The target was a DUF3010 family protein from an uncultured Treponema sp., possibly a single domain of it, with the sequence: MHIGIEVKKQEIIIVSSNAIKNDLIPGYSVKLSLDNDEISECIDFKKSLKMLFEEKQVSQISLIVGNSDSSKIRIIIEYLIQEVSYQLNILINTYSSTAIKKLKDKFAKENKVDFSDYCSRFNLKKYQENAFLVTWRYGK

The starting design was a minibinder of 76 residues: SVPGFELRVSEPVDEESAGGIRIRTATVRIESDDGRFRIEATLPAIVEEVSAAEFERELGRWADLKNRIAAAIAAH

The two are predicted to dock like this:
Amino acid sequence: MHIGIEVKKQEIIIVSSNAIKNDLIPGYSVKLSLDNDEISECIDFKKSLKMLFEEKQVSQISLIVGNSDSSKIRIIIEYLIQEVSYQLNILINTYSSTAIKKLKDKFAKENKVDFSDYCSRFNLKKYQENAFLVTWRYGK
Amino acid sequence: SVPGFELRVSEPVDEESAGGIRIRTATVRIESDDGRFRIEATLPAIVEEVSAAEFERELGRWADLKNRIAAAIAAH
């Protein structure tokens, strides 16, 4: 199972992808939050990520990461995701937020459809689109 | 139900997408009693490809996830 992840403030947006035979099809979506950076909450959040990734048999993650100006909580969330992926031997690729526009343009050129229009075919919400897009990695 | 956590599952709703595909959707919400932990999952399925029984089994896996998360957190 390949999942894409975007961190928006204190929320994590996850969309699963079933990219079979080059057809990018979304599956389930998840929204999680980490309300503060207290160590006990970070530990609980990490445990919940681990249980989620194991239960859904996640084998690959595409993670959108912020720049050096990212908030403290965003940096912590991004780190915890990467730590869990390492502990579970999950393949993880990171993408800068600035690369998302280029990826959307590439999708449109290769598939001859605007990515937002493509997502509407599956009732995918606007806030889920970037997480879904990054499962369609560069060079496909 | 595991103490300290609540599971809420919406009634499934069948809708037609912009592409004319019929999609069944349910939402699963897992919340701790203190409000500090929240998961919201949305489970879509193409009605013509996923049976009602398969959809209900997938909802059951989300209920099992609630139990596993609660147990892992309680092991503190």

The site spanned a target strand from Ile25 to Ser33, a helix from Ser40 to Lys56, and a patch around Arg121 and Phe122. The binder's fourth strand paired with the target strand, its helix lay against the target helix, and its Ser17, Ala18 and Ile23 met the patch. All structures and binding effects described here were computational predictions, and none was measured experimentally.

The first variant carried A72S. The binder's helical Ala72 had packed against the target's Lys47 and Met51, with a backbone hydrogen bond to Lys47. With A72S, the binder was predicted to hold the target less firmly. Serine kept the hydrogen bond and the Met51 contact but no longer packed on Lys47, and its hydroxyl may have gained nothing beside a nonpolar methionine.

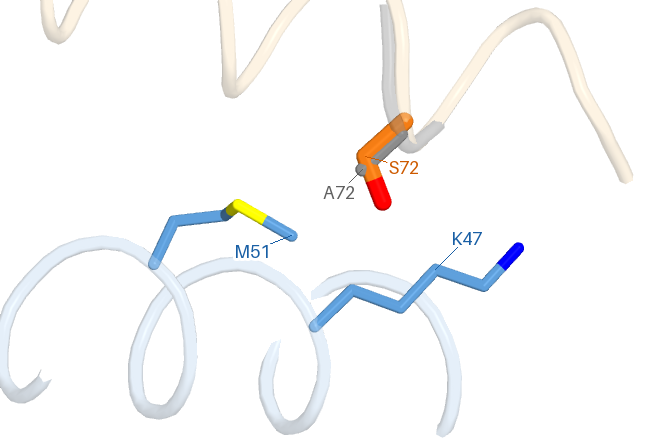
A72S beside the target's Lys47 and Met51, with the old side chain gray, the new one orange and target residues blue. In every panel, a dashed line is a polar contact in that particular model; the discussion ignores those that don't recur across predictions.

S17Y replaced a binder strand serine that rested on the target's Arg121 and hydrogen-bonded to its backbone. Predicted binding came out far weaker than for the running best. The complex could not be modelled reliably, perhaps because a bulky ring could not reproduce serine's close approach to the backbone.

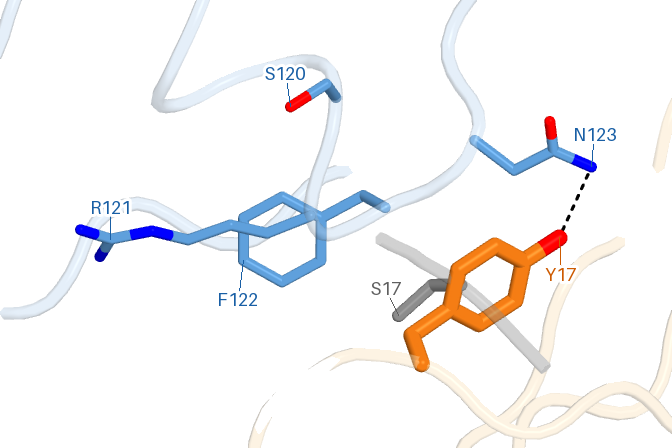
S17Y with target residues Ser120, Arg121, Phe122 and Asn123.

G35R altered a binder loop glycine that only grazed the target's Asp35. Against the running best, it likely lost on binding. Arginine also just brushed Asp35 and formed no salt bridge, so the loop may have given up glycine's backbone freedom for no return.

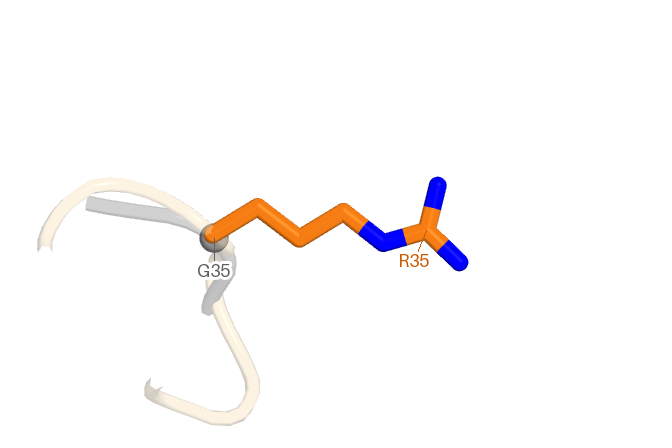
G35R, with no target residue close enough to be drawn.

E16Y and I23V were made together. The binder's Glu16 had lightly touched the target's Asn123, while Ile23 packed against Phe122 and Asn123. The modelled hold on the target became much less firm. Tyr16 remained peripheral and the shorter Val23 only skimmed the patch, although the binder's Leu43 gained packing on the target's Tyr28. Thinner packing at position 23 may have contributed, but the changes were not separated.

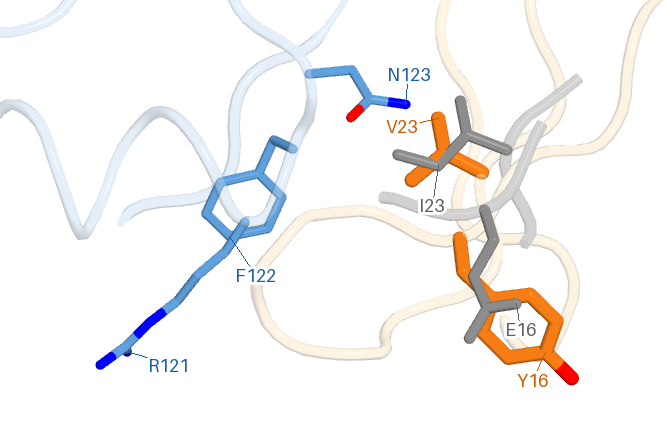
I23V and E16Y with the target's Arg121, Phe122 and Asn123.

E16H changed the same glutamate, at the fringe of the target's Asn123, on its own. Computed binding came out much weaker than for the running best. Histidine made no lasting contact, while the binder's Glu15 gained a hydrogen bond to Asn123. These contacts did not explain so large a loss.

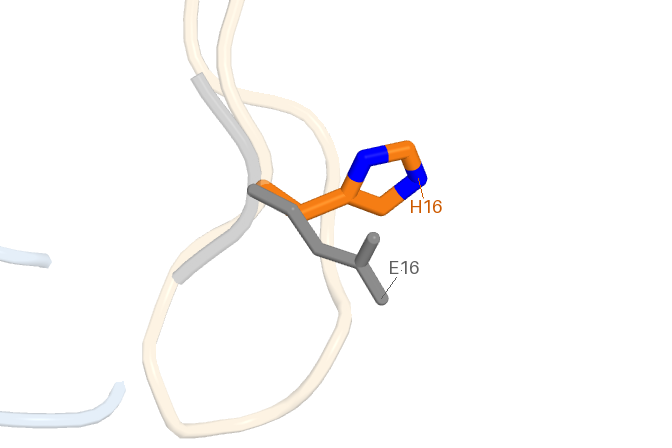
E16H, with no target residue near enough to appear.

A72Q returned to the alanine lying against the target's Lys47 and Met51. It likely tied with the running best on binding. Glutamine retained only the Met51 contact. Elsewhere, the binder's His76 gained packing on the target's Asp44, and Leu65 lost it on Met51. Since glutamine and serine both gave up packing on Lys47, that loss alone could not readily account for the serine result.

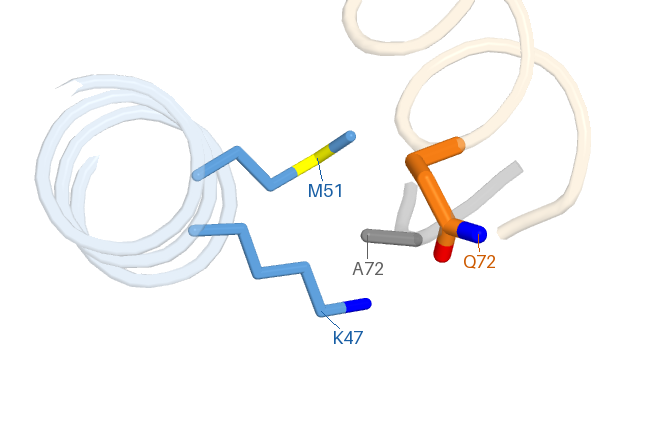
A72Q with the target's Lys47 and Met51.

The next variant combined E16D, again beside the target's Asn123, with R36V, which removed a binder loop arginine salt-bridged to the target's Glu38 and Glu41. The binder was predicted to hold the target far less firmly, and no dependable pose emerged. Valine could not pair with those acids, but every variant altering Glu16 had fared badly, so either change might have been responsible.

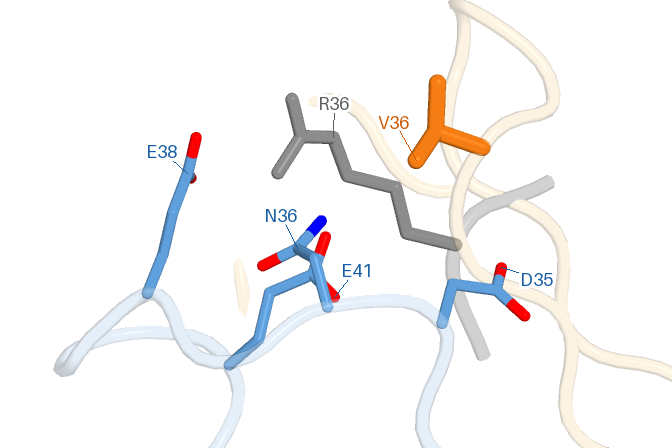
R36V laid onto the earlier design's pose, with the target's Asp35, Asn36, Glu38 and Glu41.

S17T, at the serine bonded to the backbone of the target's Arg121, was paired with D64E, at a binder helix position with no regular target contact. Binding was expected to be weaker than for the running best. Thr17 lost the hydrogen bond and Glu64 stayed out of contact. The binder's Ala18 and Ile23 lost packing on the target's Ser120 and Asn123, respectively, while Phe37 gained it on the target's Phe45. Together with S17Y, this suggested little room at position 17, although D64E could have contributed.

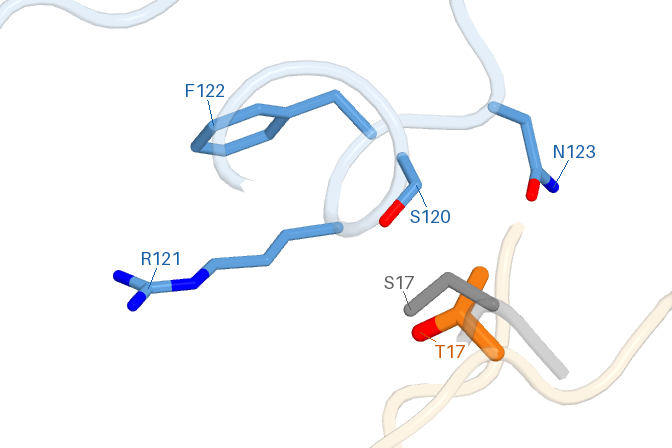
S17T with the target's Ser120, Arg121, Phe122 and Asn123.

P44F replaced a proline in the binder's fourth strand that lay against the target's Gly27. Against the running best, it likely won on binding by a wide margin, and it was carried forward. Phe44 formed a backbone hydrogen bond with Gly27 and packed against the target's Tyr28, Ser29 and Leu124. Proline lacks a backbone NH, so replacing it probably extended the strand pairing while the ring buried more surface. These gains apparently outweighed the loss of the binder's Glu40 salt bridge to Lys31 and its Leu65 packing on Met51.

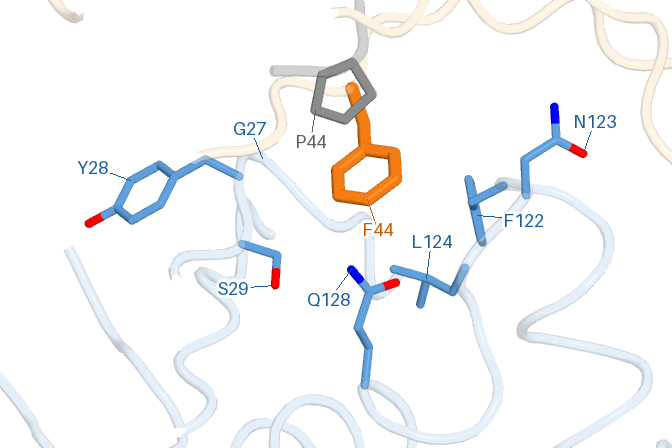
P44F with the target's Gly27, Tyr28, Ser29, Phe122, Asn123, Leu124 and Gln128.

On this new background, R38N removed a binder strand arginine that hydrogen-bonded to the target's Ser33 and formed a salt bridge with its Asp35. The predicted hold on the target was less firm. Asparagine only brushed the target strand, presumably lacking the reach and charge to engage Asp35. The return of the salt bridge from the binder's Glu40 to Lys31 did not compensate.

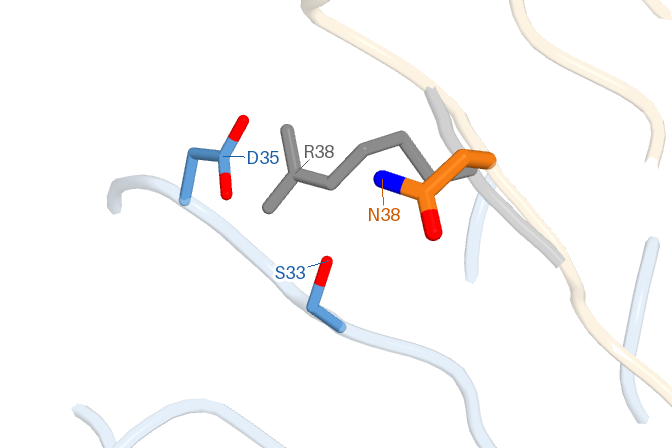
R38N with the target's Ser33 and Asp35.

A41Y and I46F enlarged residues of the binder's fourth strand. Ala41 had been in slight contact with the target's Ser29 and Val30, and Ile46 with Phe122. Computed binding came out far weaker than for the running best. No trustworthy complex was obtained, and either ring might have crowded the interface or the binder's own fold.

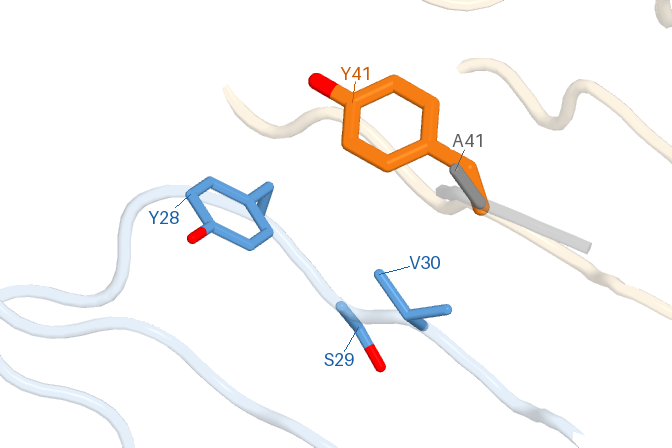
A41Y with the target's Tyr28, Ser29 and Val30.

E15Q altered a binder glutamate at the edge of the target's Asn123, and the accompanying I39L altered an isoleucine packed against the target's Leu32. The pair likely tied on binding and was not retained. Gln15 stayed marginal, while Leu39 reached both Val30 and Leu32. The binder's Ile21 and Phe37 gained packing on the target's Arg121 and Leu32, respectively, and Glu40 regained its salt bridge. The added contacts brought no clear predicted benefit.

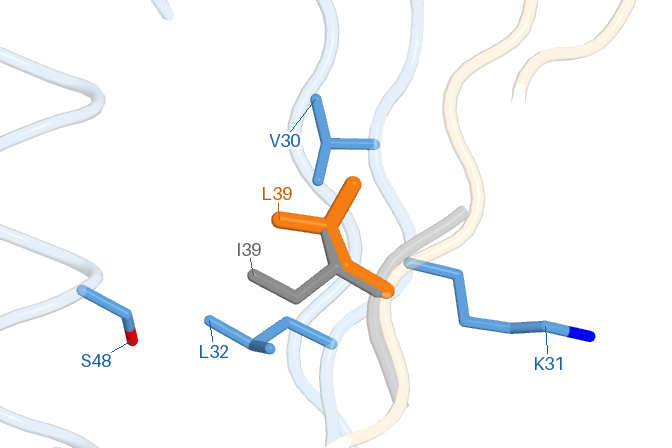
I39L with the target's Val30, Lys31, Leu32 and Ser48.

R38S revisited the arginine that engaged the target's Ser33 and Asp35. With it, the binder was predicted to hold the target much less firmly. Serine hydrogen-bonded to Ser33, including a backbone pairing, but left Asp35 without its salt bridge. That loss, shared with R38N, was the probable cost, though the contacts did not show why serine fared worse.

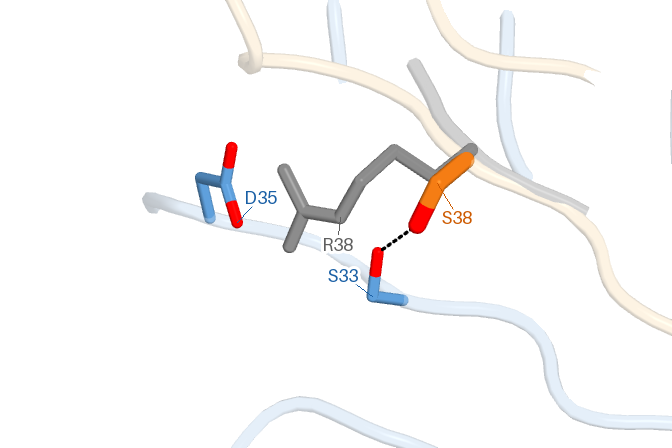
R38S with the target's Ser33 and Asp35.

T42S and L65Y came together. The binder's Thr42 had paired through its backbone with the target's Ser29, and the helical Leu65 had packed against Leu52 and Glu55. Predicted binding came out far weaker than for the running best. Ser42 kept its pairing, while Tyr65 packed on Met51 and Leu52 and hydrogen-bonded to the Leu52 backbone. The binder's Glu40 regained its salt bridge, but Ile23, Arg38 and Phe44 lost contacts with the target's Asn123, Ser33 and Ser29, respectively. The larger ring may have shifted the binder, or serine may have supported the strand less well.

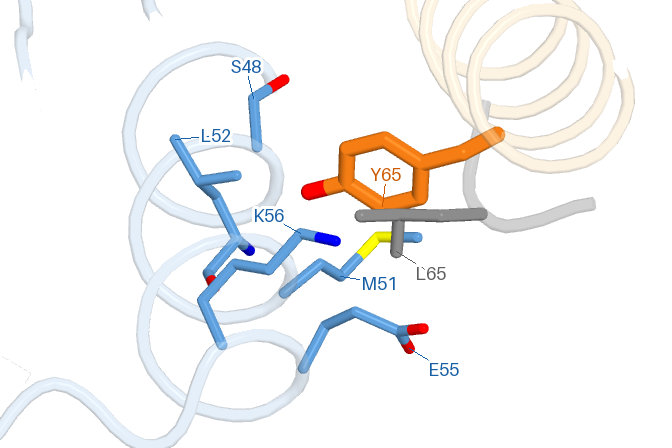
L65Y with the target's Ser48, Met51, Leu52, Glu55 and Lys56.

L43I changed a binder leucine that grazed the target's Gly27, while R68Y removed a helical arginine salt-bridged to the target's Glu55. Against the running best, the pair likely lost on binding. Ile43 remained peripheral, and Tyr68 merely rested on Glu55. The binder's Glu40 and Leu65 recovered their earlier contacts, while Ile23 lost packing on the target's Asn123. The missing charge pair at Glu55 was a plausible cause, though not an isolated one.

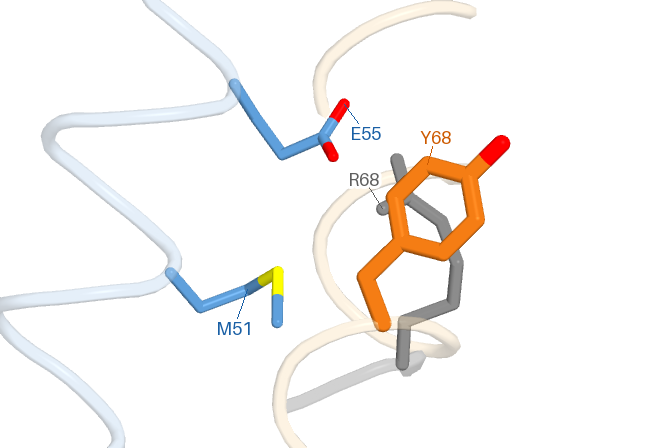
R68Y with the target's Met51 and Glu55.

K66L altered a binder helix lysine with no sustained target contact, and H76R replaced the terminal histidine, by then hydrogen-bonded to the target's Asp44. With both, the binder was predicted to hold the target more firmly, and this variant became the running best. Arg76 formed a salt bridge with Asp44, while Leu66 stayed off the interface. Arginine's dependable positive charge probably suited the aspartate, but leucine might also have helped by stabilizing the binder.

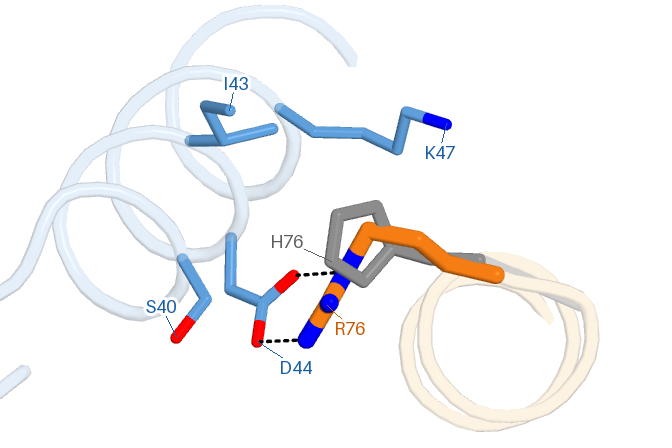
H76R with the target's Ser40, Ile43, Asp44 and Lys47.

E40T and L65I were then combined. The binder's Glu40 had paired through its backbone with the target's Lys31, and Leu65 had lain against Leu52 and Glu55. Computed binding came out about equal to the running best, and the pair was not kept. Thr40 preserved the pairing, which needs no particular side chain, while Ile65 packed only on Glu55.

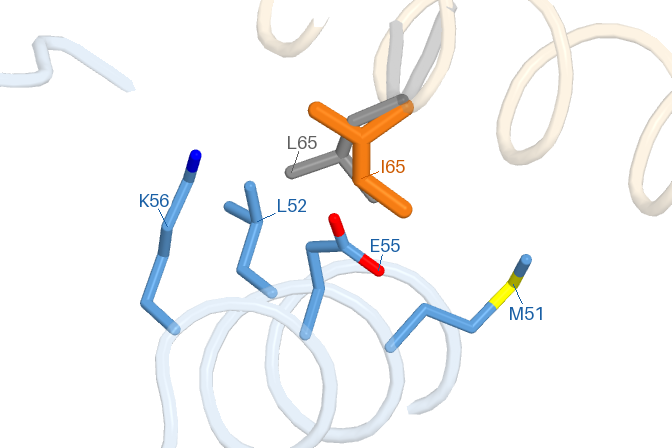
L65I with the target's Met51, Leu52, Glu55 and Lys56.

The best design overall carried P44F, K66L and H76R. It was predicted to bind far better than the starting design, with a confidently modelled interface, and had the sequence: SVPGFELRVSEPVDEESAGGIRIRTATVRIESDDGRFRIEATLFAIVEEVSAAEFERELGRWADLLNRIAAAIAAR

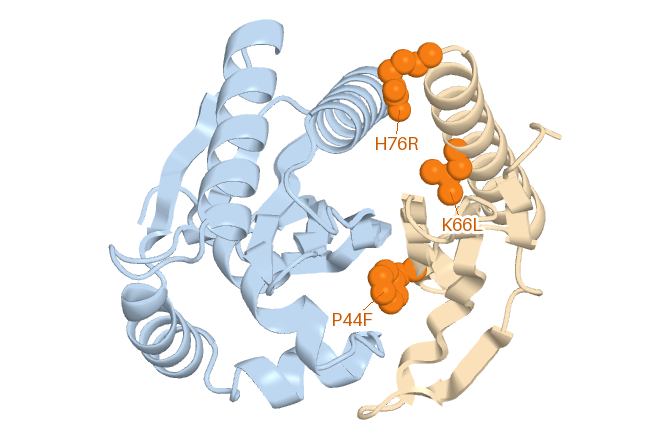
The whole final complex, with the target pale blue, the binder pale orange and side chains that differ from the start as orange spheres.

The predictions favored a binder that paired its backbone with the target's Lys31, Ser29 and Gly27 through positions 40, 42 and 44, with phenylalanine rather than proline at 44 to pack on Tyr28 and Leu124. They also favored arginines at binder positions 36, 38, 68 and 76, facing the target's Glu41, Asp35, Glu55 and Asp44, although only position 38 was tested alone. Nonpolar side chains carried the middle of the interface, with leucine or isoleucine apparently acceptable at 39 and 65. The binder's Phe37, Trp62, Ile69 and Ile73 packed on the target throughout the best designs but were never varied.

Near the target's Arg121 and Phe122, the predictions favored keeping the binder's small Ser17, along with Glu16 and Ile23. They argued against short neutral residues at 38, serine at 72 and arginine in place of the loop's Gly35 and, less certainly, against aromatic rings at 41, 46 or 65.